Designing a minibinder for a hemerythrin domain-containing protein

The target is a hemerythrin domain-containing protein from Actinomycetes.

Target sequence: MEADPGWAAYQAKTARVIPVVVLHQVEGGPPNATSWGAALKLVHDAFRRELALIRDEVARSGPGLGAQLRVNCLTVCQGLHHHHTNEDAGMFAALDTRRPDLASTLERLRREHRQIAALVARLQQVISATDADPVTVRREVERLTAEVEDHLTYEEEQLIPVLDAPTG

Starting binder: DDDDSWYLYEIEIYVGGEPVFSFFGFLTEEVAKLILLIIAREEGIEEDEDLYKEMYRKLREAFKRAKENYGTGEPIVAEL

Backbone model:
């Protein structure tokens, strides 16, 4: 027998297939954007695409939900939260100072962020249940998708002309 | 001002040599923890704290490399 105790321990350690994570940048991000409005639109379109894919997958699901769909729901929820938190603390805060005439617009956008946060929390709760009900998940995904689309459209209409206007 | 809010990635996870999950997102601490949770469940690892800490370190270093190289078009590959 060629194996000794040292070789067996070595083989056990090296028998694990090393997990791999691949990080692909989403094309058309900020380095390729011609303006801050274009960069905002690219981020928003990524959310639109992901929500549409989730919505379509939930509609095709049978009586159970697959693990991939659960992960996609959780990650889009986390991404929306991250995006809106950064907008509230970053871009909107800068606009509060530079454009006091937008105060009511920015307050509406922040309110819509809070409304979306509540829908995000609801979807996370529903999808995390061991016996998550596909009908309930579908309803909450539809609700979130509609609210996000209305919000993104309003934000783009109101802010892109401002973000892309010449400074000075 | 957090530049991470503008840098989205498609994230692919391979366990046992097979693609198991893919999704998009920002490269945040919360996403890193989710990736490790997925890997632990797919490998059937219950509690190996030293392995988790090493995987986390490698993943966060890969996140840093990805952000520093955004715009080059090259995917970043992390072996955990």
């Amino acid at each position: 027998m060629e194996a000794d105790p040292g070789w067996a321990a070595y083989q056990a350690k090296t028998a694990r297939v090393i997990p791999v994570v691949v990080l692909h940048q989403v094309e058309g991000g900020p380095p390729n954007a011609t303006s801050w409005g274009a960069a905002l639109k690219l981020v928003h379109d990524a959310f639109r695409r992901e929500l549409a894919l989730i919505r379509d997958e939930v509609a095709r699901s049978g009586p159970g939900l697959g693990a991939q769909l659960r992960v996609n729901c959780l990650t889009v929820c986390q991404g929306l939260h991250h995006h809106h938190t950064n907008e509230d603390a970053g871009m909107f805060a800068a606009l509060d100072t530079r454009r006091p005439d937008l105060a009511s617009t920015l307050e509406r956008l922040r309110r819509e962020h809070r409304q979306i946060a509540a829908l995000v929390a609801r979807l996370q709760q529903v999808i995390s249940a061991t016996d998550a009900d596909p009908v309930t998940v579908r309803r909450e995904v539809e609700r979130l998708t509609a609210e996000v689309e209305d919000h993104l459209t309003y934000e783009e209409e109101q802010l892109i002309p401002v973000l892309d206007a010449p400074t000075g | 001002d957090d530049d991470d809010s503008w840098y989205l990635y498609e994230i692919e996870i391979y366990v046992g040599g097979e693609p198991v999950f893919s999704f998009f997102g920002f490269l945040t601490e919360e996403v890193a923890k989710l990736i490790l949770l997925i890997i632990a469940r797919e490998e059937g690892i219950e509690e190996d704290e030293d392995l988790y800490k090493e995987m986390y370190r490698k993943l966060r270093e890969a996140f840093k490399r990805a952000k520093e190289n955004y715009g080059t078009g090259e995917p970043i590959v992390a072996e955990l």

All structures and outcomes here are computed predictions of the interface, not measurements.

1. F24Y, E43Y and P75N together come out behind in the prediction. In the binder, Tyr24 loses phenylalanine's contacts with target Phe47 and Val76, reaching Val26 and Arg49 instead, and its backbone hydrogen-bonds to target Glu50. Tyr43 gives up a salt bridge to target Arg16, while Asn75 adds a hydrogen bond to target His24. The lost packing and charge pair are plausible costs, but neither is isolated. The start remains the running best.

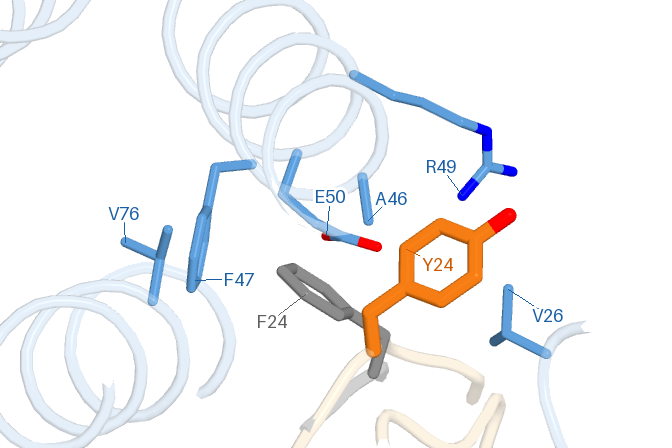
F24Y near target Ala46, Phe47, Glu50 and Val76, with the old side chain gray, the new one orange and target residues blue. In every panel, a dashed line is a polar contact in that particular model; the text goes by what most predictions agree on, which may be fewer bonds.

2. E79Q is computed to be unfavorable and is dropped. Either side chain only grazes target Ile18, Pro19 and Val20, so local contacts do not explain the loss. Elsewhere, binder Trp6, Phe23 and Phe26 lose some hydrophobic contacts.

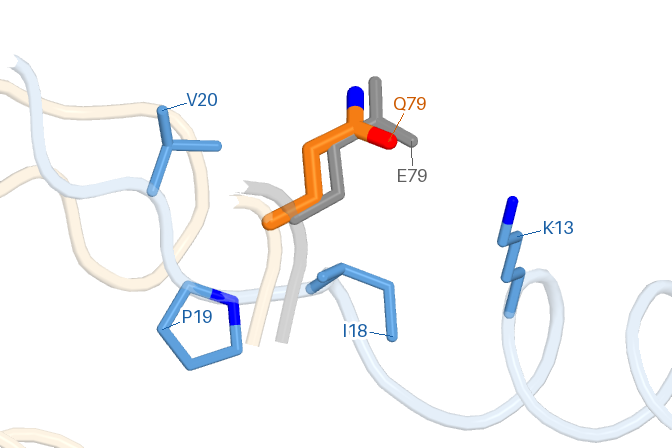
E79Q beside target Ile18, Pro19 and Val20.

3. D4E, Y14R and I39A leave the modelled interface about level and are not kept. Binder Arg14 loses tyrosine's packing against target Val20 and Val22 but retains the backbone hydrogen bond to Val20. Binder Ala39 still touches target Pro19, and binder Glu4 makes no lasting contact.

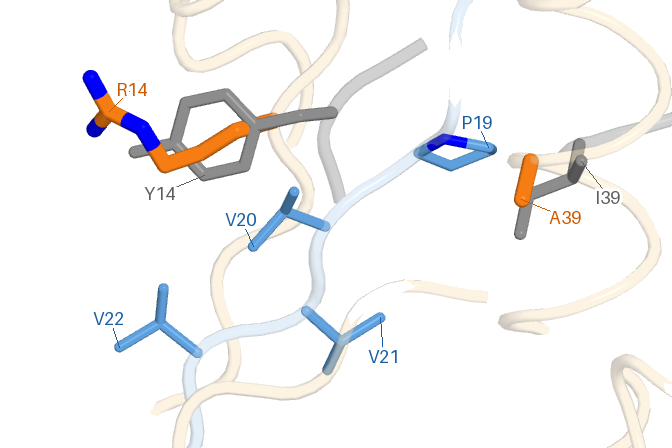
Y14R and I39A along target Pro19 to Val22.

4. S22R is predicted to improve binding and becomes the running best. The binder's backbone here still hydrogen-bonds to target Gln68, and the long, positive side chain adds a salt bridge to target Glu50. That pairing may help, although it also brings a like charge close to target Arg49.

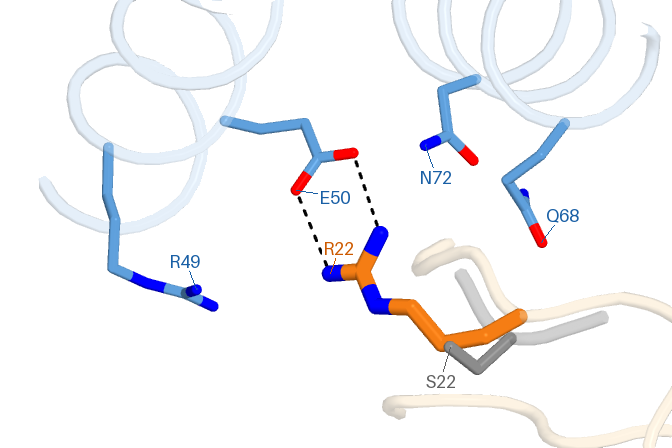
S22R with target Arg49, Glu50, Gln68 and Asn72.

5. V20L makes no appreciable difference to the prediction. Both residues merely brush target Gln68, so the extra carbon probably has little to rest against. The binder keeps Val20.

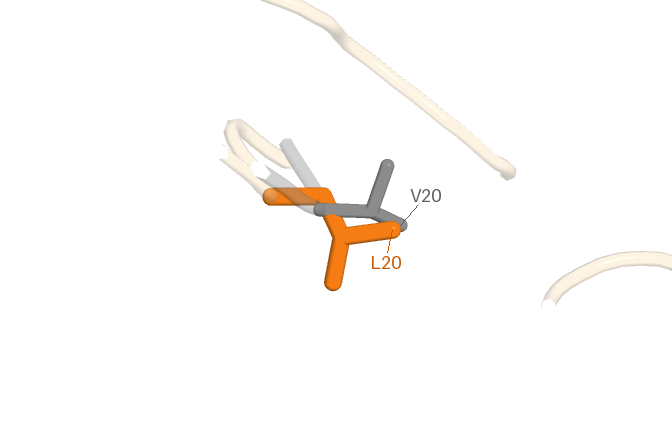
V20L, with no target residue close enough to be drawn.

6. G71Q is computed to be neutral and is set aside. Glycine's backbone hydrogen bond to target Gln25 gives way to a glancing contact with target Pro31, which suggests that this bond is dispensable.

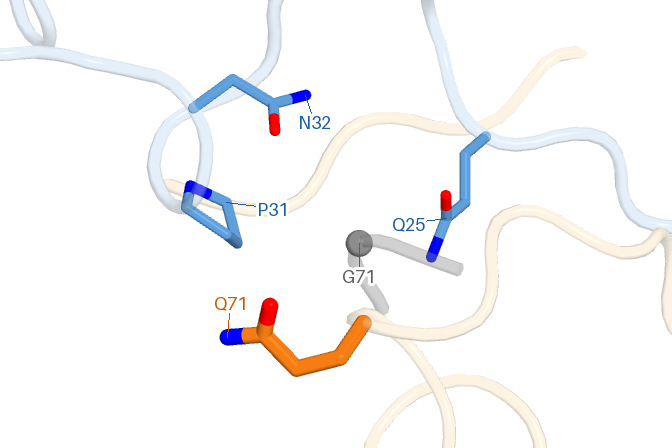
G71Q near target Gln25, Pro31 and Asn32.

7. With T28Y, the modelled interface deteriorates. Tyrosine lies against target His82, as threonine does, while binder Phe24 loses contact with target Phe47 and Val76. The bulky ring may disturb the seating of its loop without finding a new partner. Binder Thr28 stays.

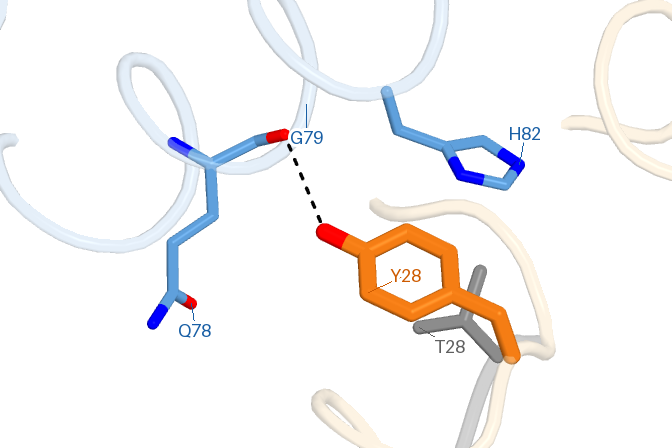
T28Y beside target Gln78, Gly79 and His82.

8. L27F, I38L and K58Q together give a predicted gain and enter the running best. Binder Leu38 settles against target Val71, which isoleucine only skims. Binder Phe27 loses leucine's contact with target Leu23, and binder position 58 stays clear of the target. A closer hydrophobic fit at Val71 is a reasonable explanation, but the credit cannot be divided among the substitutions.

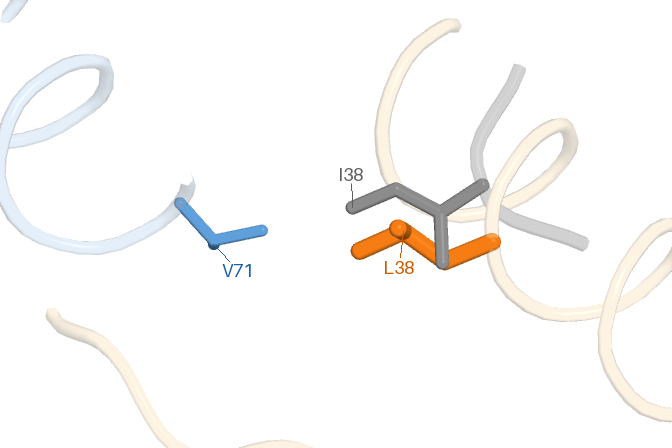
I38L next to target Val71.

9. I35P comes out far behind in the prediction and is discarded. Isoleucine has only a faint contact with target Val21, and proline an equally faint one with target Val71. Proline cannot donate a backbone hydrogen bond, so it likely distorts the binder's first helix. Consistent with a wider shift, binder Ser5, Trp6 and Tyr14 lose their contacts with target Asn86, Leu40 and Val20, respectively.

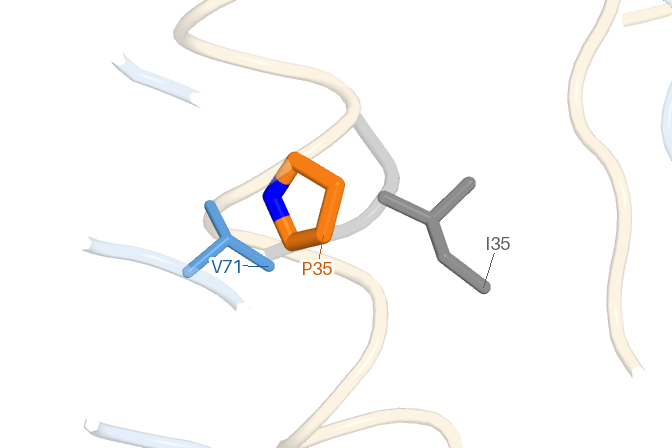
I35P near target Val71, with the old binder laid onto the new pose.

10. The reversion R22S leaves predicted binding essentially unchanged. The salt bridge to target Glu50 disappears, while serine's backbone hydrogen-bonds to target Gln68 and now Asn72. Arginine's earlier advantage therefore seems to depend on context, and the salt bridge looks optional here. The running best retains Arg22.

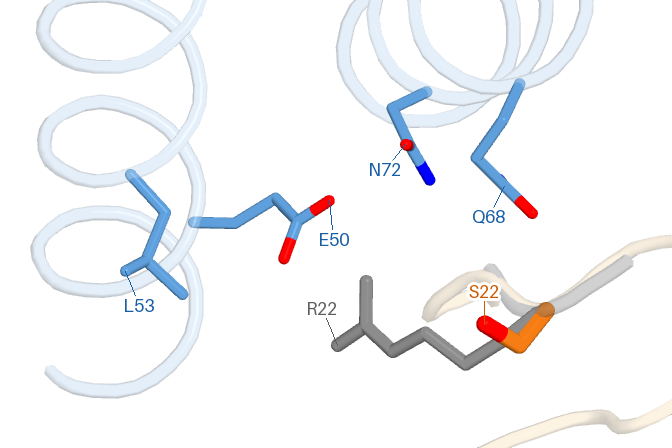
R22S with target Glu50, Leu53, Gln68 and Asn72.

11. I76V comes out level in the prediction and is not adopted. Both residues pair with target Leu23 through the backbone, an interaction that should not need isoleucine's extra methyl group.

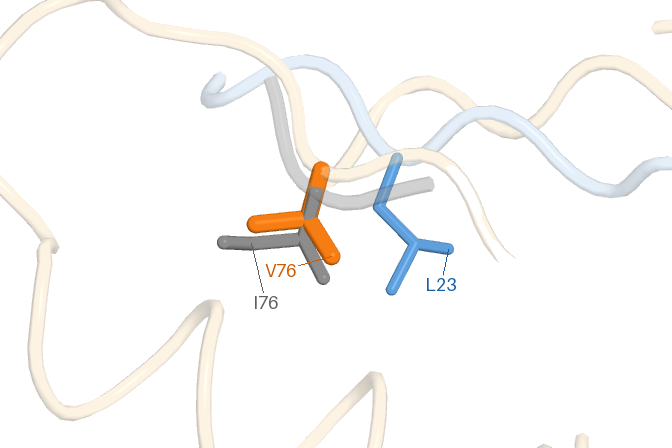
I76V beside target Leu23.

12. Y14M brings neither a predicted gain nor a loss, and binder Tyr14 stays. Like arginine in variant 3, methionine preserves the backbone hydrogen bond to target Val20 but loses the packing against target Val20 and Val22. Strand pairing appears to matter more here than the ring.

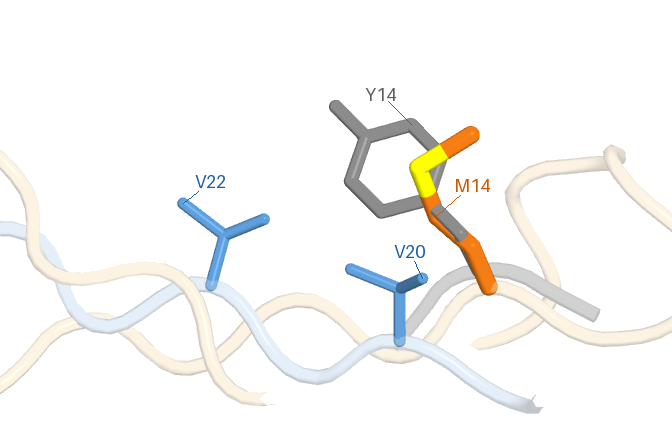
Y14M near target Val20 and Val22.

13. With E46F, L51E and Y70F, the modelled interface holds steady. Lacking a hydroxyl, binder Phe70 cannot hydrogen-bond to the backbone of target Val26, though it stays against target Gln25 and trades Pro31 for Gly29. Neither binder Phe46 nor Glu51 engages the target consistently. None is carried forward.

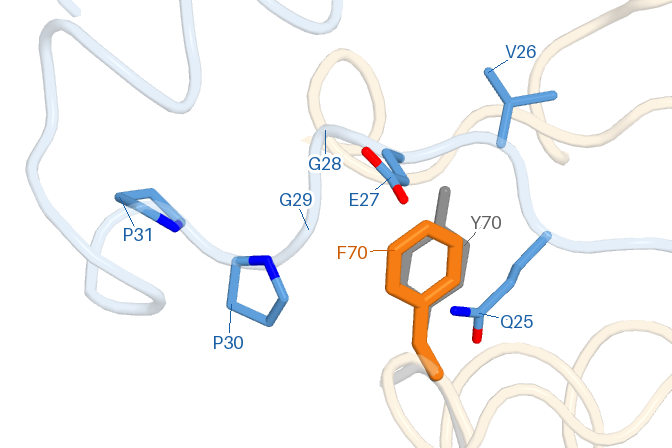
Y70F beside target Gln25, Val26, Gly29 and Pro31.

14. L8E produces a large predicted loss and is rejected. Glutamate keeps leucine's backbone pairing and contact with target Val26, and even forms a salt bridge with target Arg49. However, it places a negative charge beside nonpolar target Val26 and Ala46 and close to acidic Glu50, where partial burial and repulsion probably outweigh the new pairing. Binder Arg22 also loses its bridge to Glu50, and binder Phe26 loses contact with target Gly79 and His82.

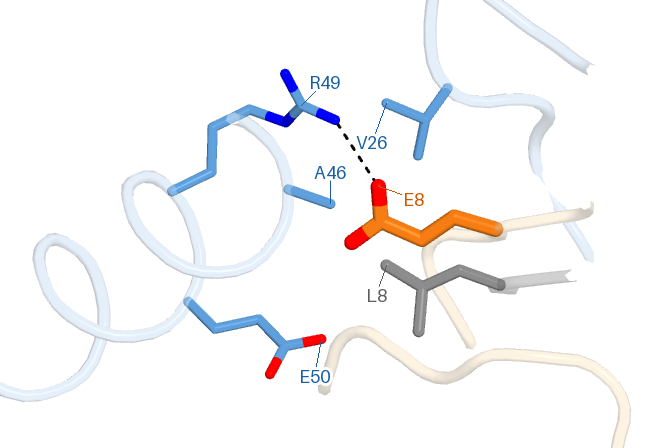
L8E among target Val26, Ala46, Arg49 and Glu50.

15. E30T has little computed effect and is not retained. Threonine rests against target Gln78 as glutamate does, and binder Thr28 gains a hydrogen bond to the same residue. The negative charge seems unnecessary.

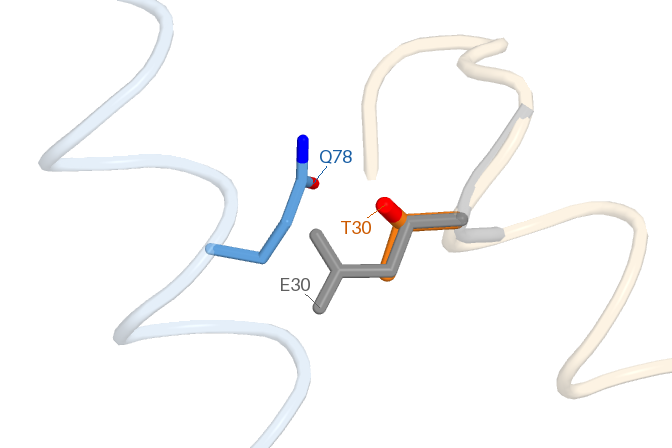
E30T next to target Gln78.

16. Y9H is predicted to impair binding. Histidine actually sits more closely against target Leu23, His24 and Gln25 than tyrosine does, while binder Phe26 loses contact with target His83. These changes offer no clear explanation, and binder Tyr9 stays.

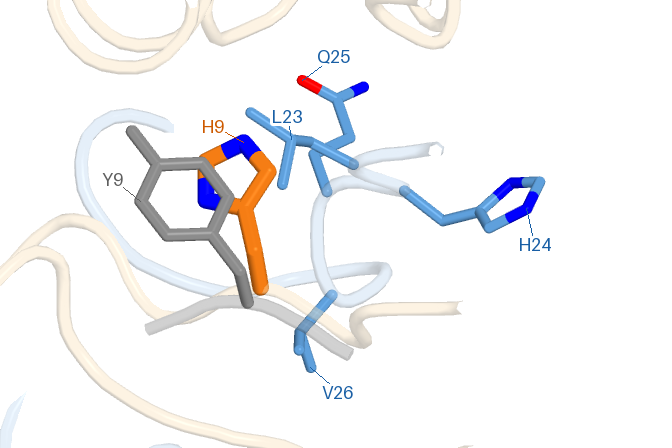
Y9H along target Leu23 to Val26.

17. F24L comes out ahead in the prediction and becomes the running best. Leucine preserves the contacts with target Ala46, Phe47 and Glu50, and its backbone gains a hydrogen bond to Glu50. Tyrosine makes that bond too in variant 1, but loses Phe47. A smaller nonpolar side chain may let the backbone approach without sacrificing the packing.

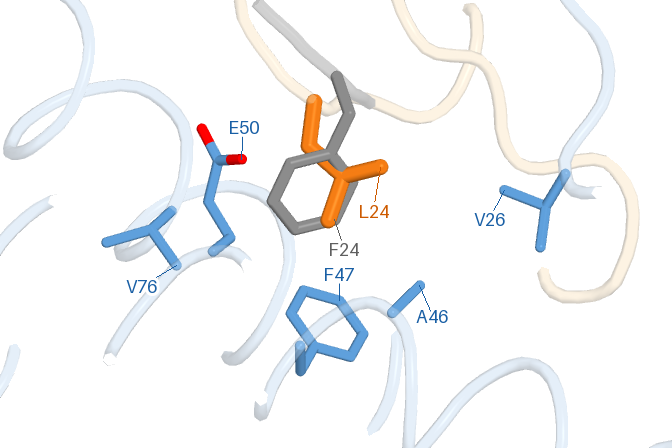
F24L among target Ala46, Phe47 and Glu50.

The best design overall carries S22R, F24L, L27F, I38L and K58Q. It comes out far ahead of the start in the prediction, with a confidently modelled interface.

Final binder: DDDDSWYLYEIEIYVGGEPVFRFLGFFTEEVAKLILLLIAREEGIEEDEDLYKEMYRQLREAFKRAKENYGTGEPIVAEL

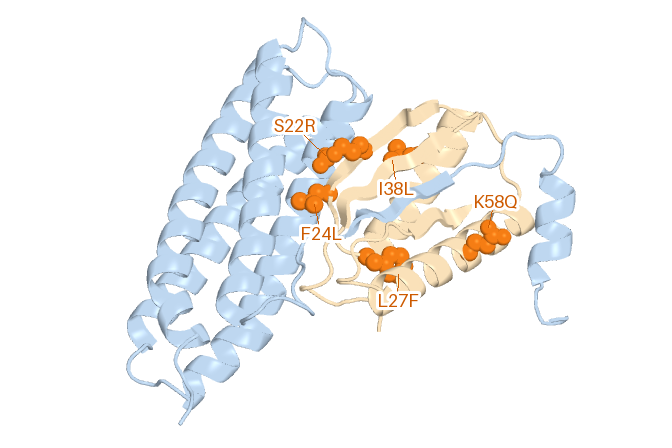
The final complex, with the target pale blue, the binder pale orange and side chains that differ from the start as orange spheres.

The predictions favor a binder that pairs with both edges of the target's Pro19 to Val26 segment. Binder positions 8, 10, 12 and 14 make backbone hydrogen bonds on one side, and 76, 78 and 80 on the other. Side chains at 14 and 76 have some latitude, whereas Tyr9 and Glu79 are preferred over the replacements tried.

Against the target's helices, the favored design is largely hydrophobic. Binder Trp6 meets target Trp36, Ala39, Leu40 and Val43, and binder Leu8 covers target Val26 and Val43. Binder Phe21, Phe23 and Leu38 gather around target Val71, while binder Phe26 lies against target Phe47, His82 and His83. The aromatics at 6, 21, 23 and 26 are never varied, so their role is inferred from contacts alone. At binder position 24, leucine is favored over phenylalanine beside target Ala46 and Phe47.

Binder Arg22 and Glu43 pair with target Glu50 and Arg16, although serine can stand in at 22 in the later design. The predictions most strongly disfavor an acidic residue at binder position 8 and proline at helical position 35, and they also count against a bulky tyrosine at 28.